Client: The target is a thioesterase from Hyphomonas, with this sequence: MNLFLRFMIVLLSALRSPVADDPLAPTRVTVPLWRFDHAFASAVPLHRIRSFTDLATINSVIHIGLGRLIRKNGWMPIIQVEAISQSGKLTCPGKVEIITRIVGWQDNYVCYVHDILVEGEAVAVSHMLARIIGRKGAKIGIDGIAKELGAPAESPELDVTFQAMIAESETGRALAGPARDAA

The starting minibinder is: GLRELVRLFLVPMDLAPFEEIHFTDEDGRVVVVRNTRSPDGISRSDESLQRIADVTFERIRAQ

This is the structural model for those sequences.
């Protein structure tokens, strides 16, 4: 529930901001941490970090103008898979900052990197693979969307983590079979 | 409108079904892999999620 209130604040704040000139530029969201009762022996739970990256993704999507296109076209964004590697603890800080960038795309996949910072120091990194699905499962080409938003039509080279995520996602869809295209 | 935008983003974010697996290497590093449950998602194979975690661990060790 606290995350829902933060989501609403982030959403409303982002909607008031002008659309960014460069959709590949990093975006920032700041998440205040109110109580750390569970932190007397450990960091903020990793499932909480995942919720922060969800907030950061929505903030990015709105700031770069992608949210407008999703709403206009009735597209469905899906977080396909996310890998979070933690290198430090989120213990008792007043706030967490999340720096979000789109680092590449392929087909209908969008690749996000989230840097999670406490007092300027990186404590976790998220690799998030998202996918945009059109109405009735229609395929959406991110290259065209990237060009419309002012990014290069060709994606930057994807690192091996995203390559693995896409490969595993395509294997999983193939095993699910043709039902995915049923209208 | 604002209501449609909230519905499109809020529902996938808070109510979308997912599974979460925590992987730890011998050095104590942790990678958490989140997978969205659906016909349109990654297979629920633990082996598939393990391969993603392994690539992520290798990337960390190479830095």
């Amino acid at each position: 529930m606290n995350l829902f209130l933060r989501f609403m604040i982030v959403l409303l704040s982002a909607l008031r901001s002008p659309v960014a000139d460069d959709p590949l530029a990093p975006t920032r969201v700041t998440v205040p941490l109110w109580r750390f009762d569970h932190a007397f022996a450990s960091a903020v739970p990793l499932h909480r970090i995942r919720s922060f990256t969800d907030l950061a993704t929505i903030n990015s999507v709105i700031h770069i103008g992608l949210g407008r296109l999703i709403r206009k076209n009735g597209w469905m964004p899906i977080i396909q898979v996310e890998a979070i590697s933690q290198s430090g603890k989120l213990t008792c800080p007043g706030k967490v900052e999340i720096i979000t960038r789109i680092v590449g795309w392929q087909d209908n996949y969008v690749c996000y990197v989230h840097d999670i910072l406490v007092e300027g120091e990186a404590v976790a990194v998220s690799h998030m693979l998202a996918r945009i699905i059109g109405r009735k499962g229609a395929k959406i080409g991110i290259d065209g969307i990237a060009k419309e938003l002012g990014a290069p039509a060709e994606s930057p080279e994807l690192d091996v983590t995203f390559q693995a995520m896409i490969a595993e996602s395509e294997t999983g869809r193939a095993l699910a079979g043709p039902a995915r295209d049923a209208a | 409108g604002l209501r449609e935008l909230v519905r499109l983003f809020l529902v996938p974010m808070d109510l979308a079904p997912f599974e979460e697996i925590h992987f730890t290497d011998e050095d104590g590093r942790v990678v958490v892999v989140r997978n969205t449950r659906s016909p349109d998602g990654i297979s629920r194979s633990d082996e598939s999620l393990q391969r993603i975690a392994d690539v992520t661990f290798e990337r960390i060790r190479a830095q």

Consultant: All structures and outcomes here come from a prediction model, so real binding may differ.

Client: What does the mutant V30->S + T56->L do?

Consultant: It is expected to hurt, so the starting design remains our template. Binder V30 rests against target L46, while T56 only grazes target A83, S85 and T161. The mutant cannot be placed reliably on the target, and neither swap can be blamed alone.

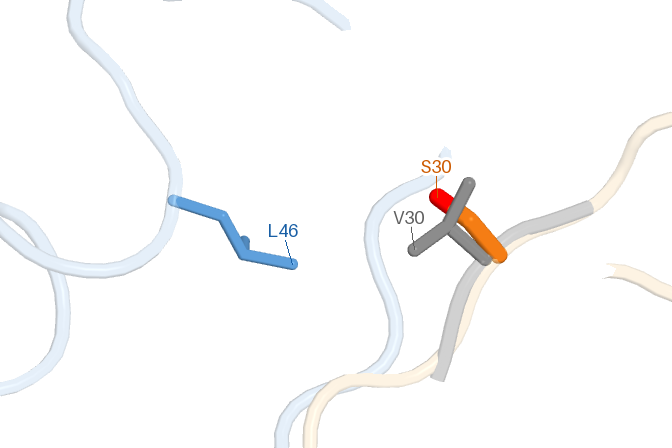
V30->S beside target L46, with the old side chain gray, the new one orange and target residues blue. The close-ups each come from a single predicted structure, whose polar contacts are dashed; the text goes by what most predictions agree on, which may be fewer bonds.

Client: What about L10->Y in the first helix?

Consultant: Predicted affinity increases, and this becomes the template. The leucine touches target F7, whereas tyrosine reaches L3 and F4 too. Its broad ring probably covers this greasy, aromatic patch better. Nearby, binder L2 and L5 gain contacts with target M8 and L11.

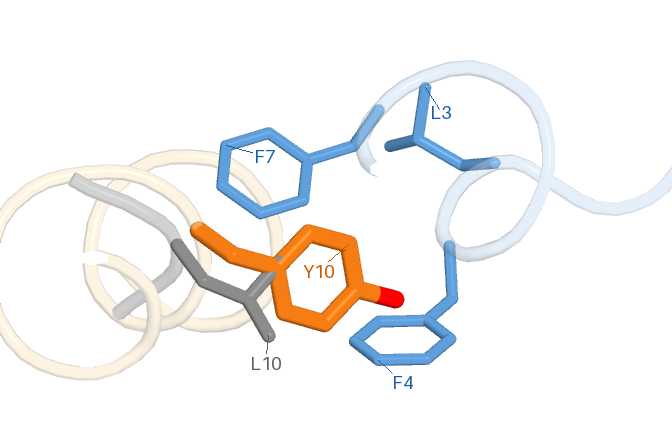
L10->Y with target L3, F4 and F7.

Client: And L49->G + T56->S in the second helix?

Consultant: The modelled interaction gets much weaker, so the template stays. Both original residues make only faint contact, binder L49 with target V81, and the mutant's position is uncertain. The smaller side chains, with glycine's flexibility, may undermine the binder's own fold.

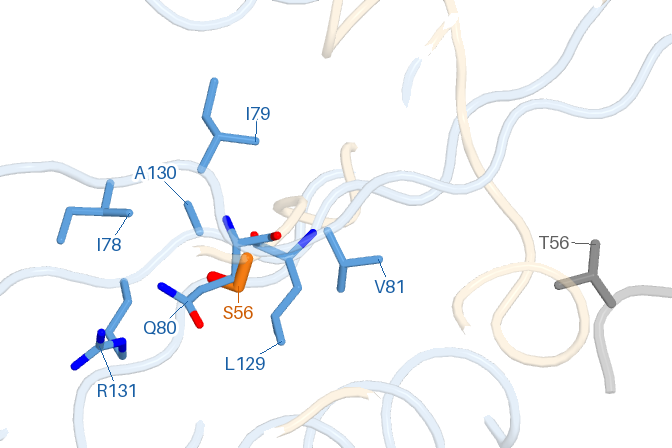
T56->S near target I78 to V81 and L129 to R131, with the mutant laid onto the template's pose.

Client: How does G41->D in the loop fare?

Consultant: It is expected to be a far weaker binder and is dropped. The glycine lies just within reach of target A176 and R180. With no dependable placement for the mutant, contacts cannot explain the loss, though the loop may need a backbone shape that glycine allows.

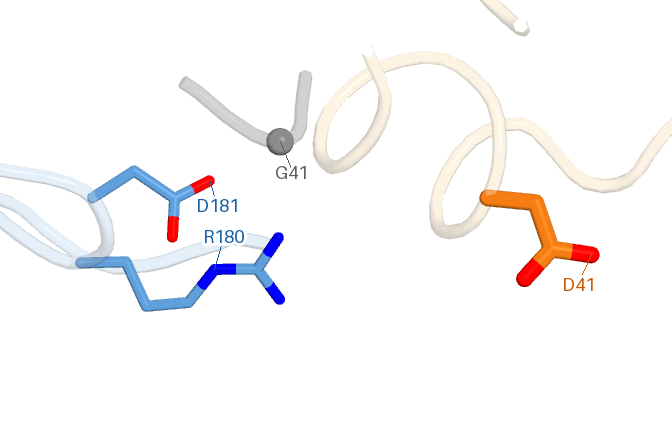
G41->D near target R180 and D181, with the mutant laid onto the template's pose.

Client: Next door, what about I42->W?

Consultant: Predicted affinity hardly moves, and isoleucine stays. Tryptophan keeps the contacts with target G172 and R173 and adds Q80 and S169, but the extra coverage brings no evident benefit.

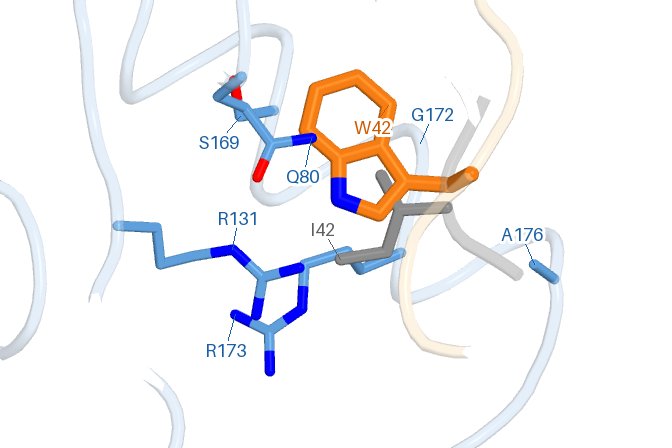
I42->W among target Q80, R131, S169, G172, R173 and A176.

Client: And R44->L in the same loop?

Consultant: This is expected to help, and it joins the template. Arginine hydrogen-bonds to target S169 and the Q80 backbone. Leucine gives up those bonds but lies against target Q80, V81, E168 and S169. Binder T36 and S38 gain hydrogen bonds to target Q80 and R131, so a compact nonpolar residue may let the loop settle better.

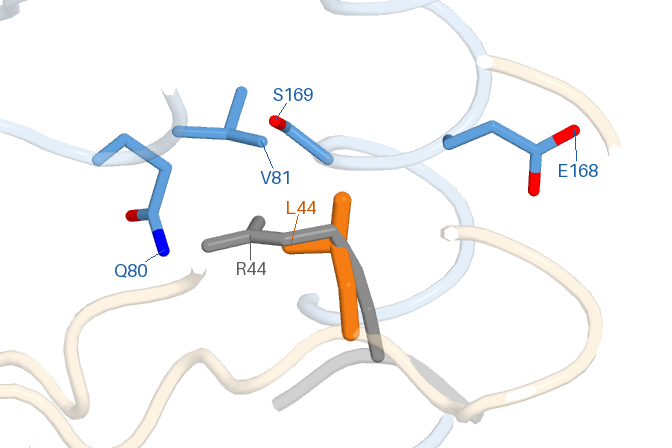
R44->L with target Q80, V81, E168 and S169.

Client: Back in the first helix, what does D14->V do?

Consultant: The modelled interaction gets stronger, so valine is carried forward. Aspartate only brushes target L3, while valine sits against it, and binder P12 gains target M76 and P77. Removing a negative charge from a largely hydrophobic spot near target D54 is a plausible reason.

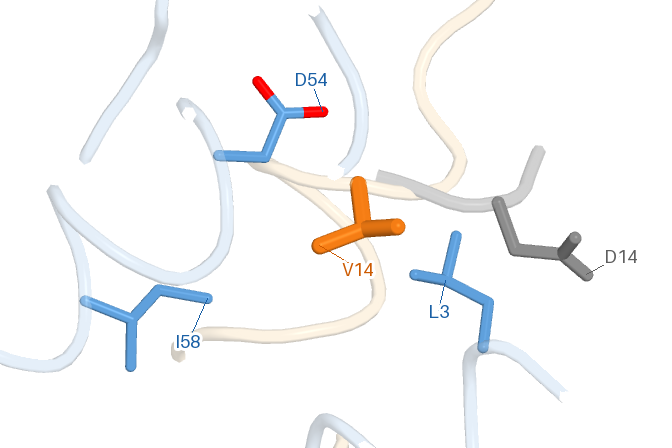
D14->V with target L3, D54 and I58, the old binder laid onto the new pose.

Client: What about G1->V at the binder's tip?

Consultant: Predicted affinity decreases, and glycine stays. Either residue merely skims target R71. Binder E20 loses its contact with target H47 while binder S38 gains target I78, which offers no clear explanation.

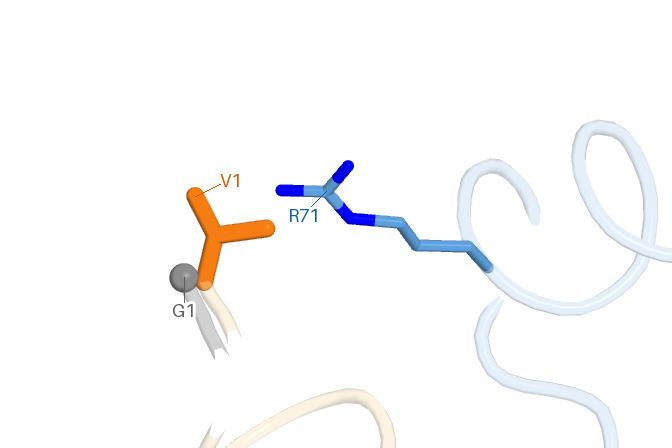
G1->V beside target R71.

Client: How about E20->D + R59->E?

Consultant: The modelled interaction is about the same, and neither swap is kept. In the binder's first strand, D20 retains the salt bridge to target R50 but loses H47. In its second helix, E59 replaces a salt bridge to target D159 with a like-charge approach, yet touches target V160 and hydrogen-bonds to T161. These changes may offset each other.

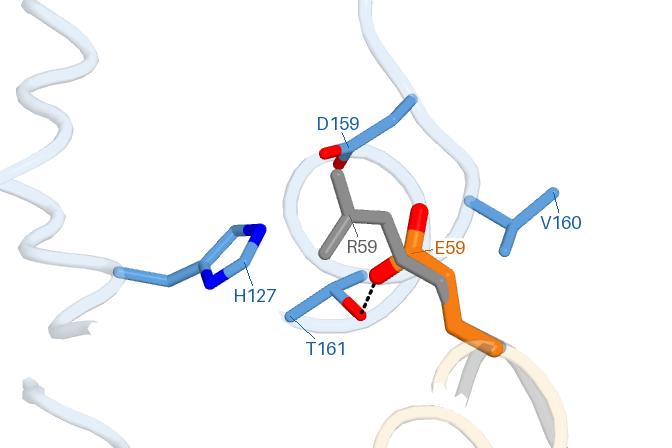
R59->E with target H127, D159, V160 and T161.

Client: And T36->N in the second strand?

Consultant: It is expected to make little difference, so threonine remains. Asparagine preserves the backbone pairing with target Q80 and the hydrogen bond to the target's I79 backbone. Either small polar residue seems to serve.

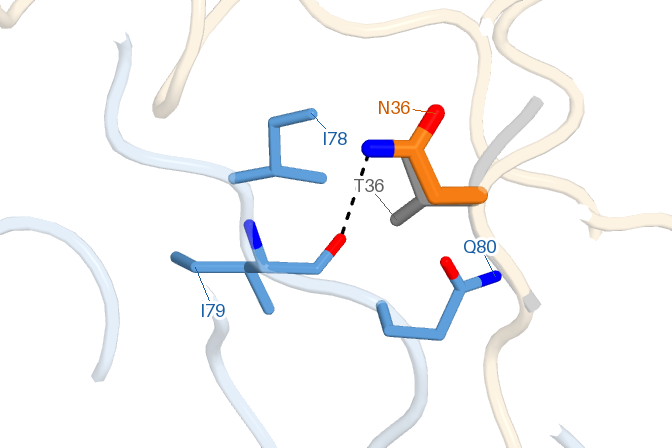
T36->N with target I78, I79 and Q80.

Client: What does L8->I in the first helix do?

Consultant: Predicted affinity holds level, leaving the template unchanged. Both residues lean on target R71, and their similar size and greasiness probably make them interchangeable.

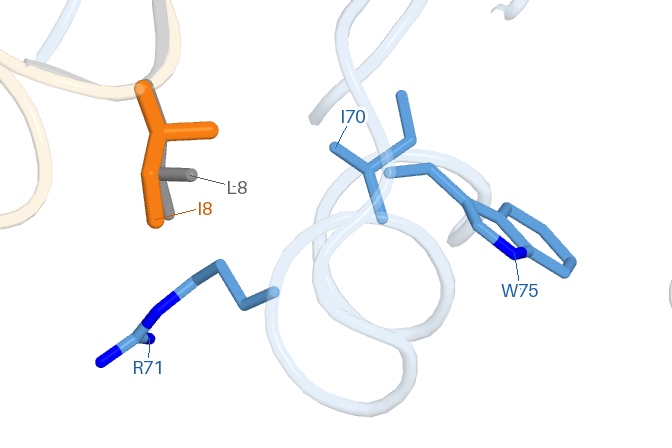
L8->I with target I70, R71 and W75.

Client: And the combination L8->I + S43->P?

Consultant: This mutant is expected to be a stronger binder, and both swaps enter the template. Binder I8 still meets target R71. In the loop, serine scarcely reaches target Q80 and G172, whereas proline nestles against A176 and R180, and binder D40 gains target M76 and R131. Since L8->I alone changes little, proline probably supplies the gain, perhaps by also stiffening the loop.

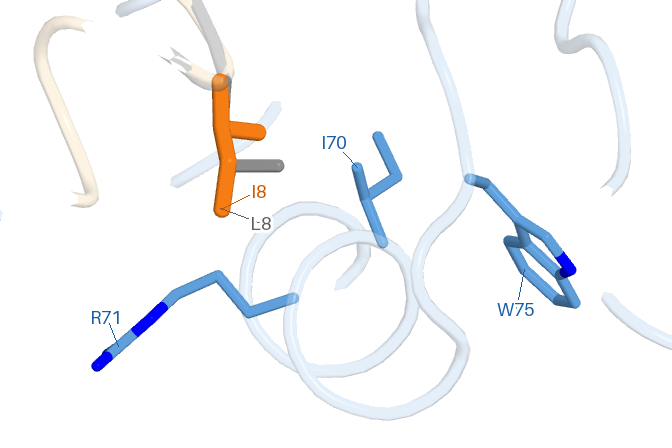
L8->I in the double mutant, with target I70, R71 and W75.

Client: What about R34->P in the second strand?

Consultant: Predicted affinity decreases sharply, so arginine stays. It forms salt bridges with target D54 and E82 and pairs with the E82 backbone. Proline has neither the charge nor a backbone NH, and only grazes target Q80 and V81. Binder V32 also loses its backbone bond to target I84, suggesting wider disruption of the strand pairing.

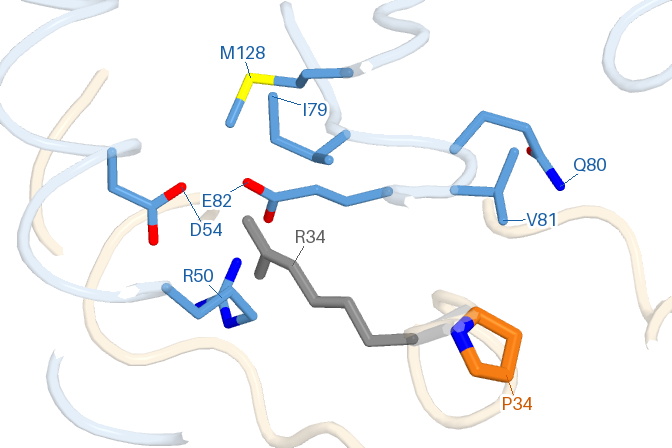
R34->P with target R50, D54, I79 to E82 and M128.

Client: And its neighbour, V33->N?

Consultant: That is expected to hurt badly, and it is set aside. Valine rests on target A83. Asparagine instead meets target R50 and pairs with the backbone of E82, the template's partner for binder R34. The strand appears to slip out of register, and binder V32 loses target L46.

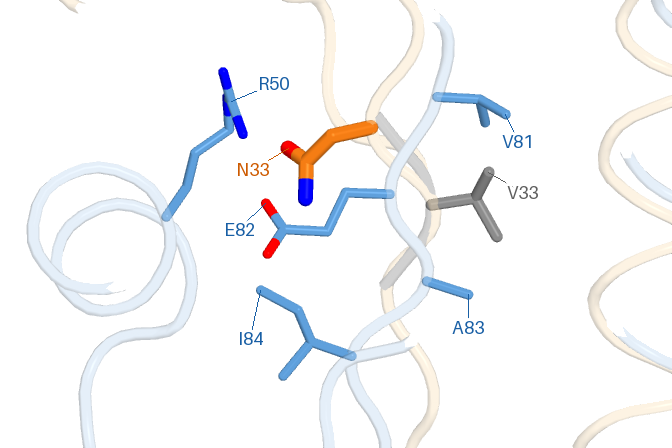
V33->N with target R50 and V81 to I84.

Client: How does V14->A fare?

Consultant: The modelled interaction is essentially unchanged, and valine is retained. Alanine makes only light contact with target L3, D54 and I58, while binder Y10 regains target L3. This suggests the earlier gain here owes more to losing aspartate than to valine's bulk.

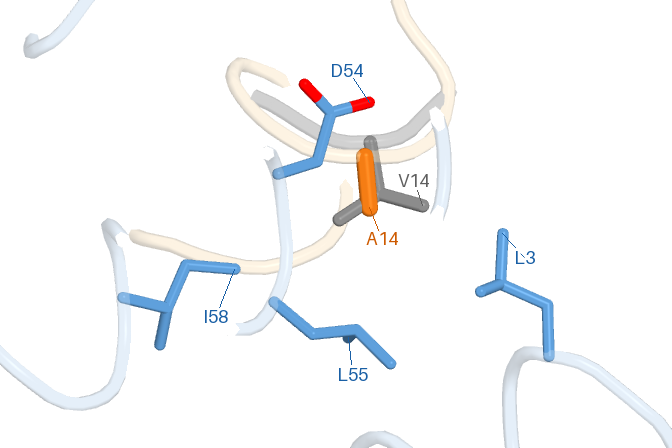
V14->A with target L3, D54, L55 and I58.

Client: And I8->A?

Consultant: It is expected to bind about as well, so the template stands. Alanine largely withdraws from target R71, but binder F9 picks up that contact, which may compensate.

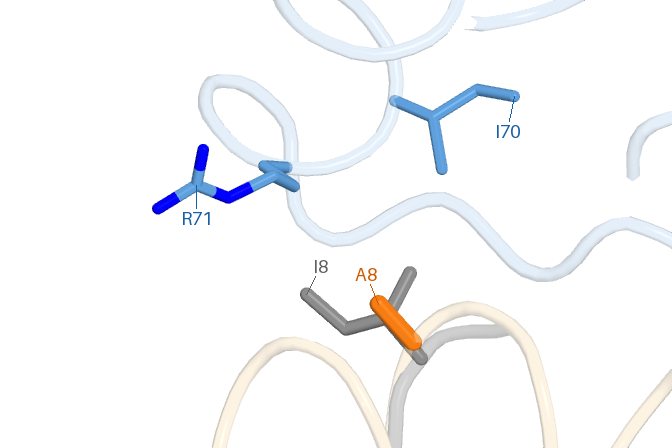
I8->A with target I70 and R71.

Client: Which design comes out best overall?

Consultant: The template carrying L8->I + L10->Y + D14->V + S43->P + R44->L, which is expected to be a far stronger binder than the start and has a confidently predicted interface. Its sequence is: GLRELVRIFYVPMVLAPFEEIHFTDEDGRVVVVRNTRSPDGIPLSDESLQRIADVTFERIRAQ

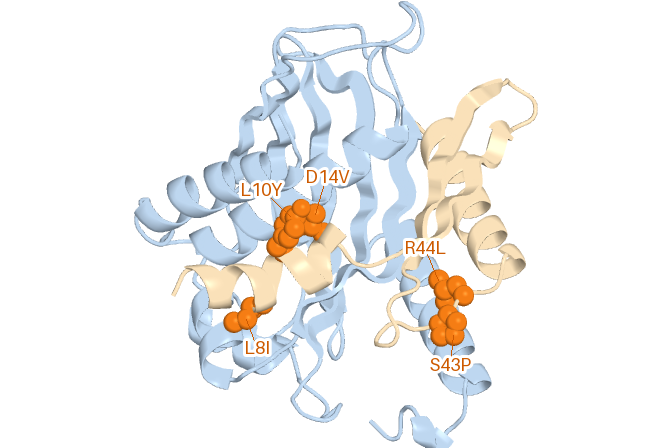
The final complex, with the target pale blue, the binder pale orange and side chains that differ from the start as orange spheres.

Client: So what does this target want from a binder?

Consultant: The predictions favor a binder strand whose V32, R34 and T36 pair with the backbone of target I84, E82 and Q80. Keep valine at 33 against target A83, arginine at 34 for target D54 and E82, and a small polar residue at 36.

On the binder's first helix, they favor an aromatic Y10 against target F4 and F7 and a small nonpolar residue at 14, with F9 and M13 covering the surface around target I58. The loop does best with glycine at 41, a hydrophobic residue at 42, proline at 43 and leucine at 44. The second helix meets target E168 through S48, R51 and I52, though no mutant tests these.

Binder position 8 tolerates several aliphatic side chains. The predictions argue against proline at 34, asparagine at 33, aspartate at 14 or 41 and valine at 1, and against both V30->S + T56->L and L49->G + T56->S.